Our target is cellular retinoic acid-binding protein 1 from Clupeocephala: MDTSRVKREKYRKRSGFTITLIISCGITLRRDIFTAADMAEAFVGTWNLKESDKFDDYMKELGVGYATRKVGNLTKPTTIISVDGDKVTVKTQSTIKNTELSFKLGEEFDETTADDRKVKSIVTIEDGKMVHIQRWDGKETSLVREVNGNALVLTLTLGQVVCTRRYEKAA

Our starting design is a minibinder of 65 residues: NSKEERREYLIDVFEIELASFSRDVDEYDYMMNYDEEATDEELKKKLQKIKKHLKALILILKMLA

Backbone model:
Amino acid sequence: MDTSRVKREKYRKRSGFTITLIISCGITLRRDIFTAADMAEAFVGTWNLKESDKFDDYMKELGVGYATRKVGNLTKPTTIISVDGDKVTVKTQSTIKNTELSFKLGEEFDETTADDRKVKSIVTIEDGKMVHIQRWDGKETSLVREVNGNALVLTLTLGQVVCTRRYEKAA
Amino acid sequence: NSKEERREYLIDVFEIELASFSRDVDEYDYMMNYDEEATDEELKKKLQKIKKHLKALILILKMLA
């Protein structure tokens, strides 16, 4: 062992990553090593849409057609977020369309969006917020989720357009 | 937002979208039969617009069912 092992890095305030050295048989429960379940646990639940602001503008900026936007404005989906091991699953269910994504935090994946874009996606947790970035055709949009108690706020950003959709946790 | 109000709203949206679909189909027909300068790429893009209209029309019919 392990010359290597000491390194881990001197343990200054590298708080947040490595690790360092550690009690040989002890696993530190500190933050420096978290599972997807630990990082995503606050988001787990069934969430029902209650309020929406500027969603038509967001869809318009995406290039979504007239009728699909009008249907989208009428729709109040349910979002179900779960974690199984290192996999996070986000399901969106509505009378018009159901989607499901499964991914690992920090790893890029291919996604076909509800509006039929084929994008490269990555989801991370930053400052307690779940940040989902989609990239396609040189464009980028962000879908940022933040939980406060029984409320989840989804912020959709594309260019100058910022849309806010507010969900409440199902009973 | 009674069920009846939602239904009437969707019917109005359907009628507007149907008119747009019909117009794009007419434009495609013109491009195919009378516009010798229309490129394959332009024709493909027009068909994609028609396909998007059709998908939206079908979606509304499913919601009305």

The site centers on a helical stretch of the target that presents Tyr66, Ala67, Thr68, Lys70, Val71 and Leu74. A loop from Gly63 to Gly65 leads into it, and nearby lie Thr95 and Ile96 in another loop and Asp116 on a strand. The binder's first helix rests against the target's Tyr66, Ala67, Lys70 and Leu74, while its second reaches Val71, Ile96 and Asp116.

In each round, we make one or more swaps in the best design so far and compare the variant with it. Swaps always refer to binder residues. All the structures and binding effects here come from computation, not from measurement.

## Round 1: Arg6Trp+Glu17Val

We begin on the first helix with Arg6Trp+Glu17Val. Arg6 lies against the target's Leu74, and Glu17 against its Ala67. The pair is predicted to weaken binding greatly. The variant cannot be placed reliably on the target, so we have no new contacts to inspect and cannot tell which swap is responsible.

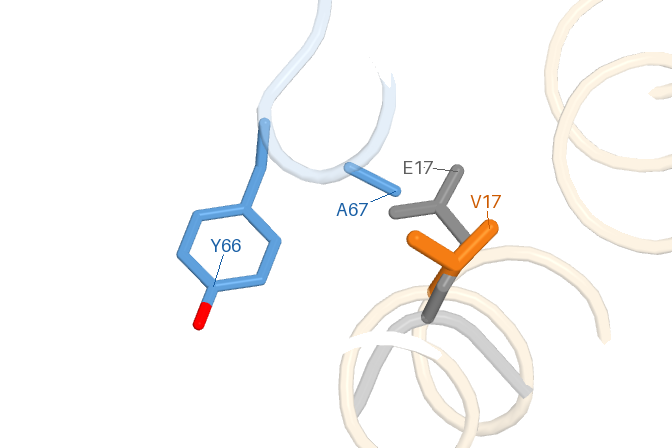
Glu17Val is overlaid on the earlier design's pose, with the old side chain in gray, the new one in orange, and target residues Tyr66 and Ala67 in blue. Here and below, any dashes link polar atoms that lie close in one sampled model; the text follows the consensus of the predictions, so the two can differ.

## Round 2: Met63Glu

On the second helix, Met63Glu replaces a side chain that nestles against the target's Val71 and Ile96. This swap is expected to reduce affinity sharply. No dependable bound arrangement emerges, but a plausible reason is that a carboxylate must shed water to approach these hydrophobic residues and gets little in return.

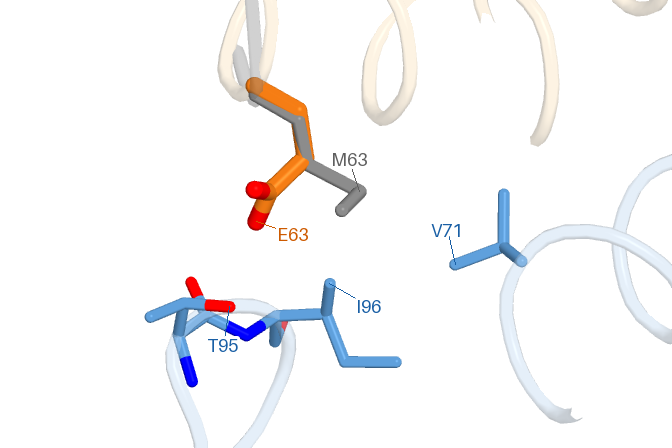
Met63Glu is superimposed on the earlier pose, near target residues Val71, Thr95 and Ile96.

## Round 3: Glu17Asp+Ile60Gln

Glu17Asp+Ile60Gln shortens the acid beside the target's Ala67 and puts an amide where Ile60 grazes the target's Ala67 and Val71. The combination is predicted to be strongly deleterious. The binder's position becomes uncertain, and the cause could be the shorter reach, the added polarity or both.

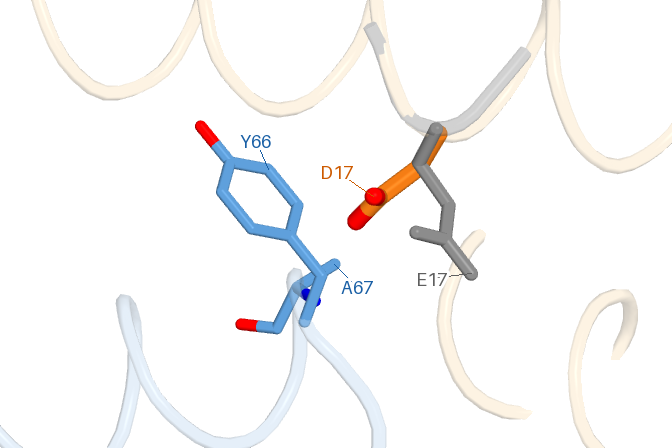
Glu17Asp is laid over the earlier pose, beside target residues Tyr66 and Ala67.

## Round 4: Arg6Glu+Glu17Leu

With Arg6Glu+Glu17Leu, we reverse a charge next to the target's Leu74 and remove one next to its Ala67. Together the swaps are predicted to diminish binding severely, and no convincing complex forms in the model. The loss of Glu17 is a recurring suspect, although it has not yet been changed alone.

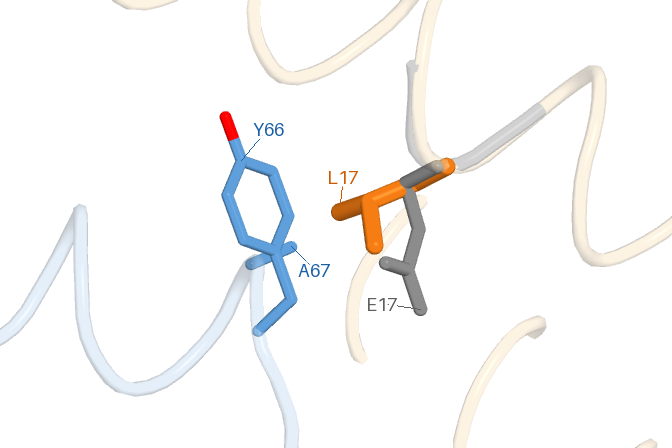
Glu17Leu appears on the earlier pose with target residues Tyr66 and Ala67.

## Round 5: Tyr9Gln+Ile60Ser

Next comes Tyr9Gln+Ile60Ser. Tyr9 leans on the target's Leu74, while Ile60 just reaches its Ala67 and Val71. This pair is expected to reduce affinity by a wide margin. We get no trustworthy pose, but both swaps give up nonpolar surface that may help to cover the target helix.

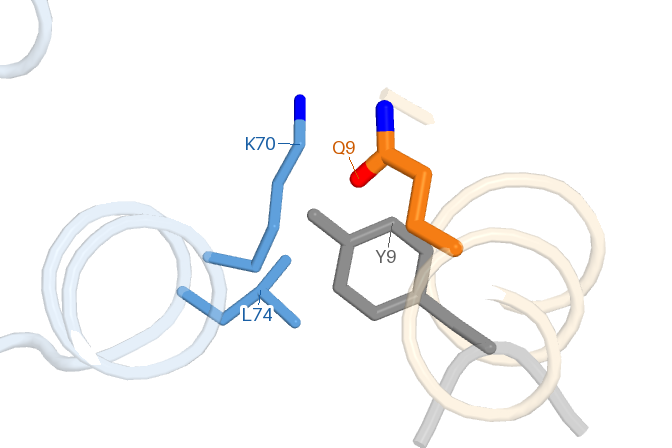
Tyr9Gln is shown with target residues Lys70 and Leu74.

## Round 6: Lys52Gln+Ile60Val

Still working from the starting design, we try Lys52Gln+Ile60Val. Lys52 has no lasting contact with the target, and Ile60 brushes the target's Ala67 and Val71. These swaps are predicted to boost binding greatly, and both are carried forward.

Gln52 still has no stable partner, and Val60 keeps the same light touch. The gains lie elsewhere: the binder's Val13, Leu59 and Met63 now meet the target's Tyr66, Thr68 and Leu74, respectively. Perhaps the smaller valine lets the helices settle closer, but removing the lysine's charge could also matter, and we cannot separate the two.

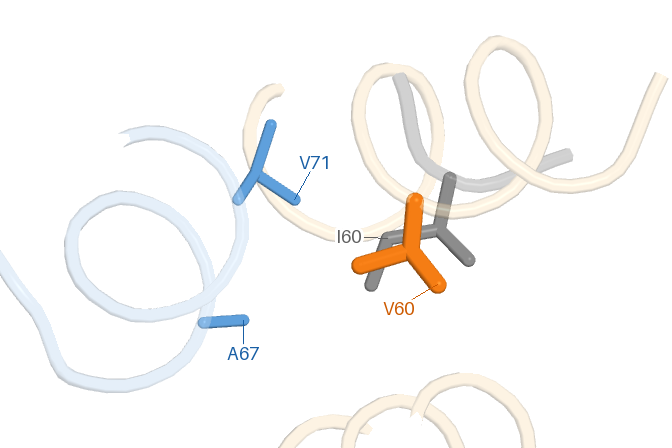
Ile60Val is shown beside target residues Ala67 and Val71.

## Round 7: Val13Phe

Val13Phe enlarges a first-helix residue that sits among the target's Tyr66, Ala67 and Lys70. Compared with the new best design so far, the swap is predicted to be highly deleterious. The binder has no clear placement, probably because a space that suits valine cannot take an aromatic ring.

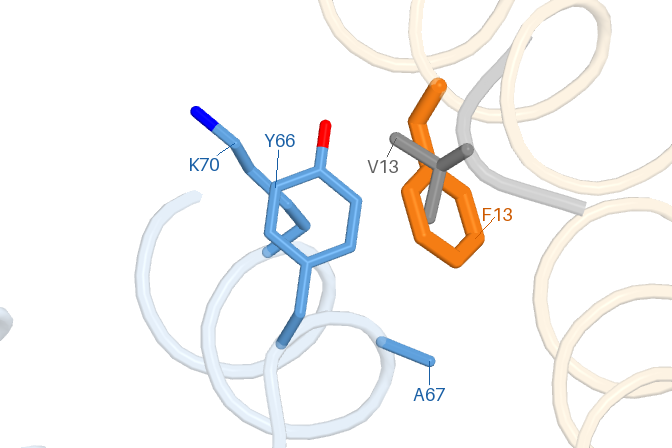
Val13Phe is drawn with target residues Tyr66, Ala67 and Lys70.

## Round 8: Ala56Gly

Ala56Gly removes a methyl group from the second helix, where it skims the target's Ala67 and Thr68. The swap is expected to enhance affinity, so it joins Gln52 and Val60 in the best design so far.

Gly56 remains in faint contact with the same residues, while the binder's Gln52 gains a hydrogen bond to the backbone of the target's Gly63. Glycine usually costs a helix some stability, but here a closer approach may outweigh that cost.

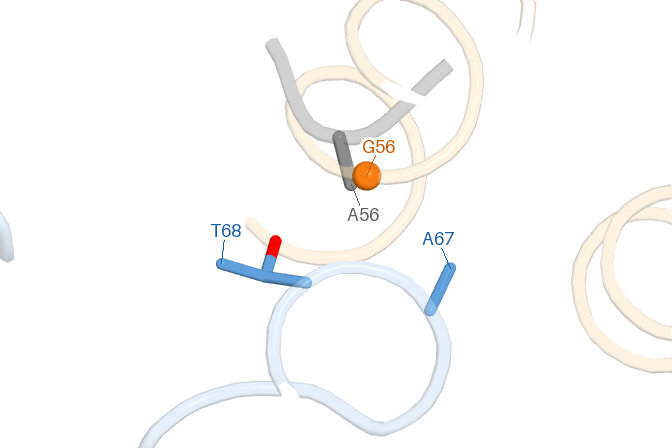
Ala56Gly is shown next to target residues Ala67 and Thr68.

## Round 9: Glu17Asp+Met63Glu

Now consider Glu17Asp+Met63Glu. In the best design so far, Glu17 lies against the target's Tyr66 and Ala67 and hydrogen-bonds to the Ala67 backbone, while Met63 covers the target's Val71 and Ile96. The pair is predicted to weaken binding.

Asp17 keeps its neighbors but loses the hydrogen bond, presumably for lack of reach. Glu63 trades its hydrophobic contacts for a hydrogen bond to the target's Thr95. Either loss could explain the result.

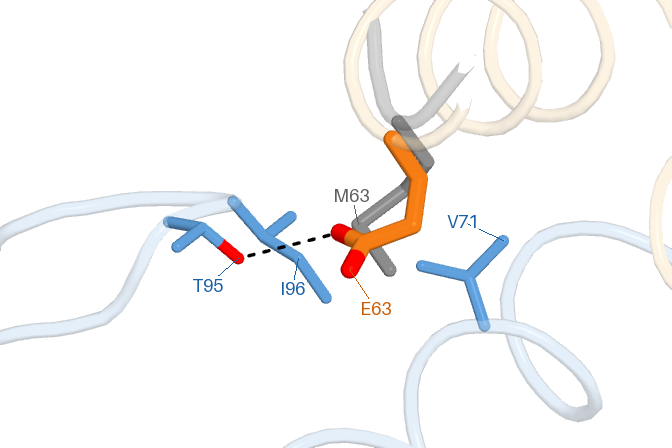
Met63Glu is drawn among target residues Val71, Thr95 and Ile96.

## Round 10: Glu17Met

Glu17Met changes only the residue that bonds to the backbone of the target's Ala67. It is predicted to diminish binding drastically, and the model settles on no reliable pose. Methionine is long and flexible like glutamate but lacks its carboxylate, which suggests that filling this space is not enough.

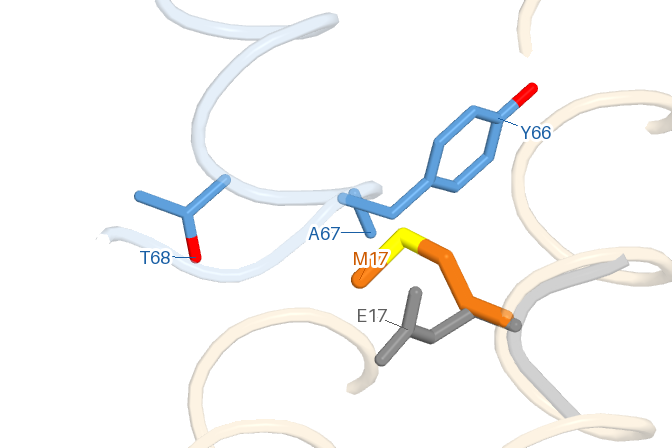
Glu17Met is overlaid on the earlier pose, with target residues Tyr66, Ala67 and Thr68.

## Round 11: Val13Asp

Val13Asp puts an acid where valine meets the target's Tyr66, Ala67 and Lys70. The swap is expected to reduce affinity steeply. You might imagine a salt bridge to that lysine, but we have no credible complex to support one. More likely, burying a charge in place of a snug nonpolar group costs too much.

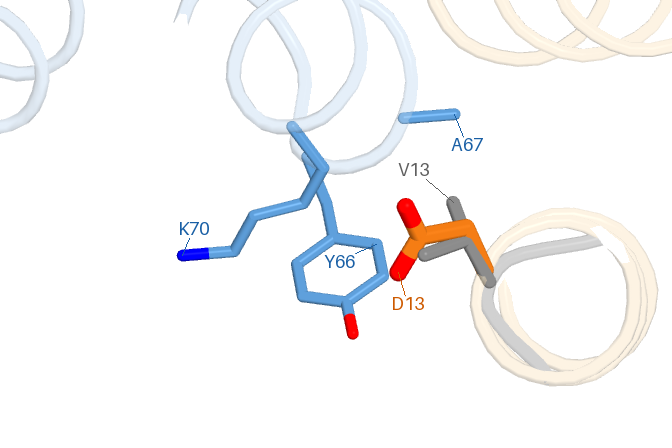
Val13Asp is placed on the earlier pose, among target residues Tyr66, Ala67 and Lys70.

## Round 12: Gly56Tyr

Gly56Tyr adds a large ring where glycine lightly touches the target's Ala67 and Thr68. This is predicted to be severely deleterious, and the bound position is left unresolved. Since glycine also outranks alanine here, the simplest inference is that the helices pass too close to leave room for bulk.

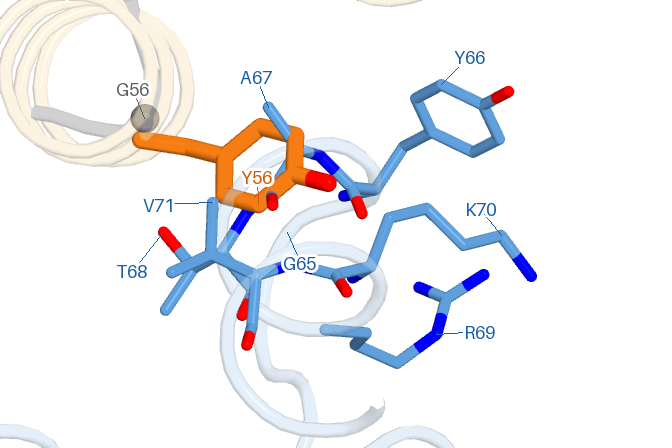
Gly56Tyr is superimposed on the earlier pose, alongside target residues Gly65 through Val71.

## Round 13: Leu59Lys

Leu59Lys alters a second-helix residue that fits against the target's Thr68, Val71 and Ile96. The swap is predicted to diminish binding. Lys59 still touches Thr68 and Val71 but loses Ile96, while the binder's Val60 makes fuller contact with the target's Val71. Lysine's carbon chain apparently replaces only part of leucine's branched surface, and it brings a charge to a greasy patch.

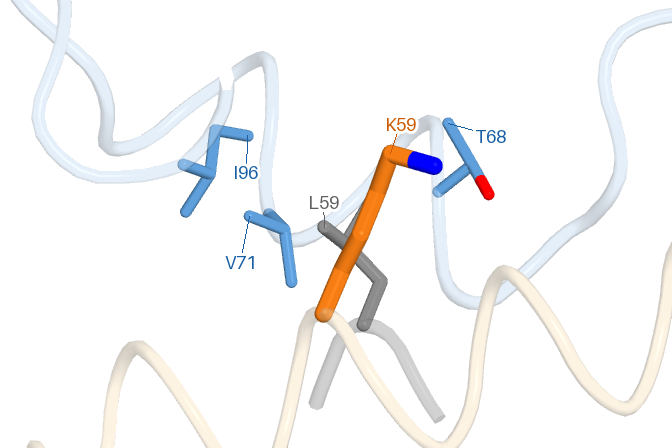
Leu59Lys is shown with target residues Thr68, Val71 and Ile96.

## Round 14: Arg6Gly+Val60Ala

Arg6Gly+Val60Ala trims two side chains. By now Arg6 only grazes the target's Leu74, as Val60 does its Ala67 and Val71. The pair is expected to reduce affinity. Gly6 has no persistent contact, and Ala60 keeps just a trace of contact with the target's Val71. Glycine may loosen the first helix, or alanine may be too small, and this round cannot tell us which.

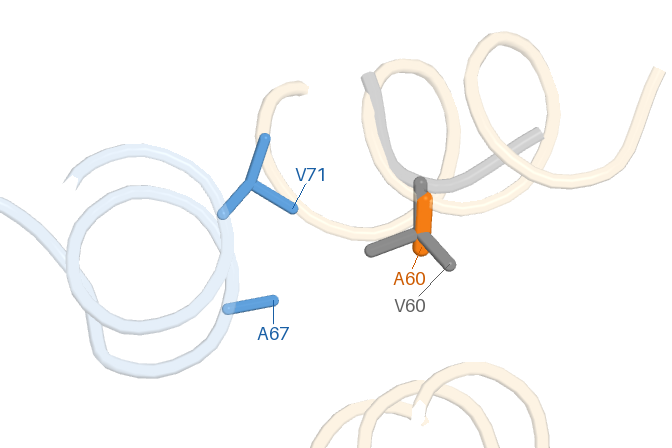
Val60Ala appears beside target residues Ala67 and Val71.

## Round 15: Arg6Phe

Arg6Phe replaces the same arginine, at the fringe of the target's Leu74, with an aromatic residue. The swap is predicted to be neutral, and we keep arginine.

Phe6 makes equally scant contact, which suggests a peripheral position. Elsewhere, the binder's Glu17 gains a hydrogen bond to the target backbone at Tyr66, while its Gln52 loses the one at Gly63, and these changes may offset each other.

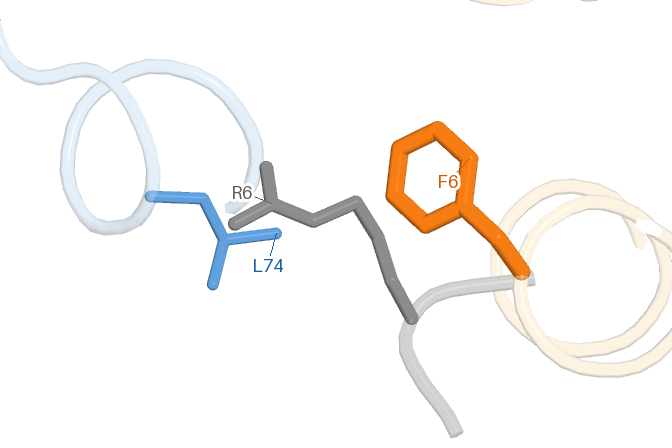
Arg6Phe is shown near target residue Leu74.

## Round 16: Arg6Tyr+Leu59Phe

In Arg6Tyr+Leu59Phe, rings replace both the arginine near the target's Leu74 and the leucine against its Thr68, Val71 and Ile96. This combination is predicted to weaken binding greatly.

Tyr6 hardly engages the target. Phe59 keeps the target's Val71 and Ile96 but loses Thr68, and the binder's Met63 comes away from Val71. Given that a ring was tolerated at position 6, crowding at 59 seems the likelier cause, although that swap is not tested alone.

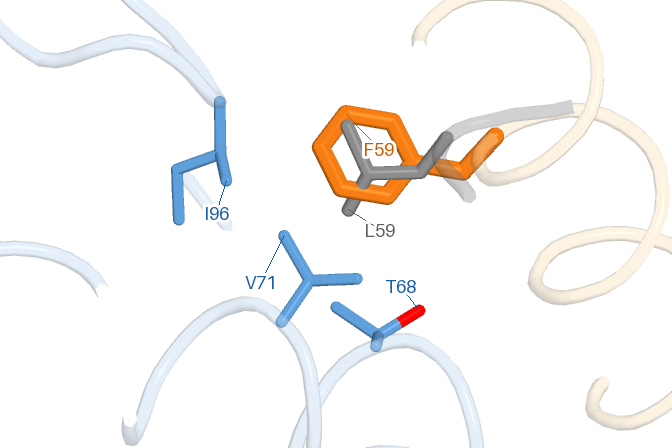
Leu59Phe is drawn with target residues Thr68, Val71 and Ile96.

## Round 17: Glu17Leu

Here Glu17Leu comes by itself, replacing the acid that touches the target's Tyr66 and bonds to its Ala67 backbone. It is expected to reduce affinity sharply, and no well-defined complex results. Like methionine, leucine offers nonpolar bulk where a good hydrogen-bond acceptor seems to be needed.

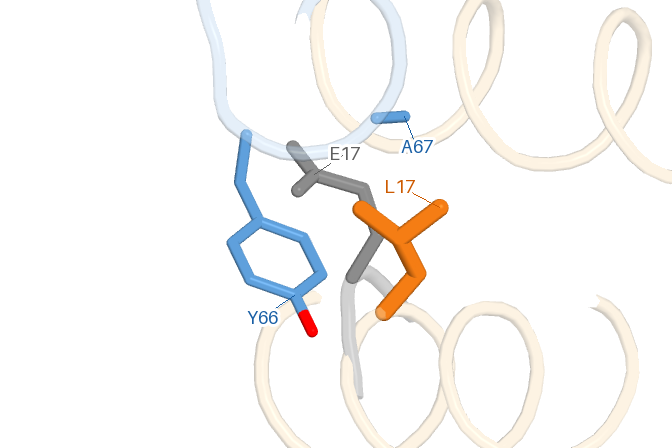
Glu17Leu is shown beside target residues Tyr66 and Ala67.

## Round 18: Glu17Lys

Glu17Lys reverses the charge at that same contact with the target's Tyr66 and Ala67. The swap is predicted to be strongly deleterious, leaving no pose we can interpret. The first turn of a helix exposes backbone NH groups that tend to welcome a carboxylate, so a positive amine is probably a poor match for this part of the target.

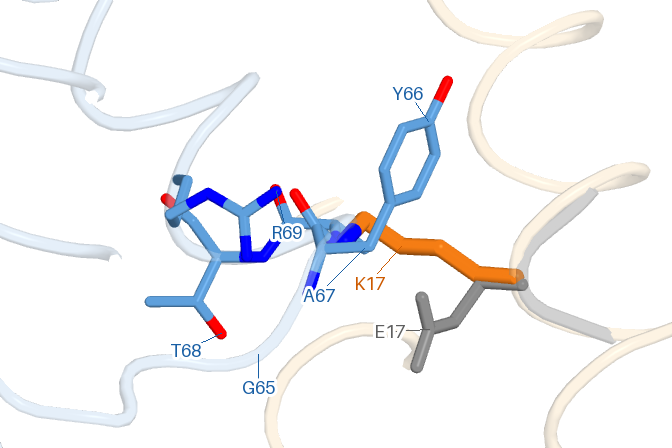
Glu17Lys is laid over the earlier pose, with target residues Gly65 through Arg69.

## Round 19: Arg6Tyr+Met63Lys

Arg6Tyr+Met63Lys changes the arginine that brushes the target's Leu74 and the methionine that covers its Val71 and Ile96. The pair is predicted to diminish binding severely.

Tyr6 remains marginal, while Lys63 abandons the hydrophobic contacts and hydrogen-bonds to the target's Thr95. The binder's Glu17 gains a bond to the target backbone at Tyr66, and its Gln52 switches backbone partners from Gly63 to Gly65. The loss of methionine is the likelier culprit, as it echoes Met63Glu, but the swaps are not separated.

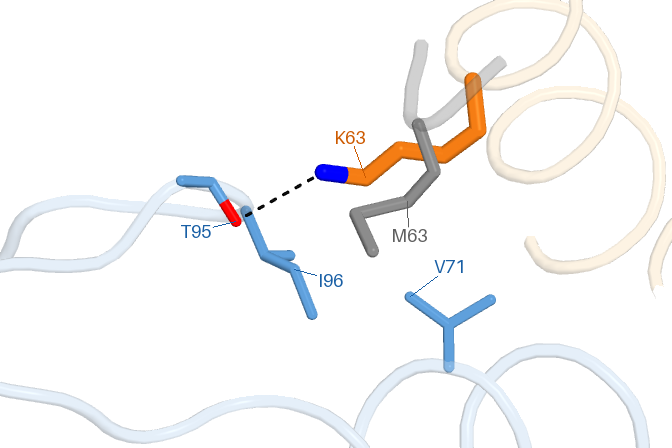
Met63Lys appears with target residues Val71, Thr95 and Ile96.

## The overall best design

The best design carries Lys52Gln+Ala56Gly+Ile60Val, a combination that is predicted to strengthen binding greatly over the start and gives a confidently modelled interface.

Its sequence is: NSKEERREYLIDVFEIELASFSRDVDEYDYMMNYDEEATDEELKKKLQKIKQHLKGLILVLKMLA

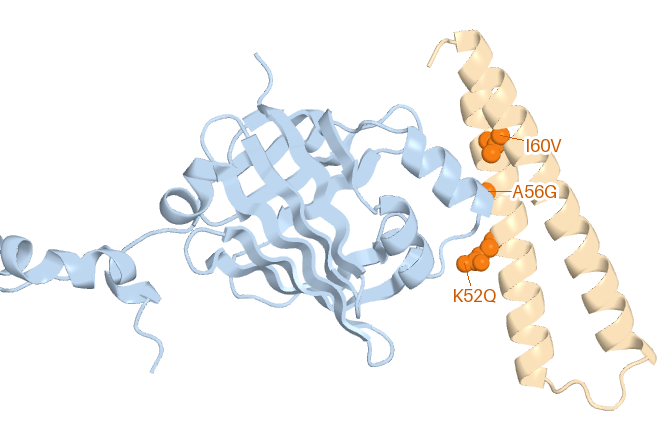
The whole final complex is shown with the target in pale blue, the binder in pale orange, and the side chains that differ from the start as orange spheres.

So what does this target want from a binder? On the first helix, the predictions favor glutamate at 17, with the reach and chemistry to hydrogen-bond to the target's Ala67 backbone, and a compact nonpolar residue such as valine at 13. Around these, the binder's Tyr9, Leu10 and Ile16 supply hydrophobic cover along the target helix.

On the second helix, they favor leucine at 59 and methionine at 63 over the target's Val71 and Ile96. Polar links complete the interface, with a salt bridge from the binder's Lys55 to the target's Asp116 and a hydrogen bond from the binder's Gln52 to the target's Gly63 backbone. Where this helix passes the target's Ala67, the preference is for glycine at 56 and, less certainly, valine at 60, whose benefit appears only together with Gln52.

Binder position 6 seems to offer some freedom. Elsewhere, the predictions advise against bulky rings at 13, 56 and probably 59, against charges at 13, 59 and 63, and against nonpolar or positive replacements for Glu17.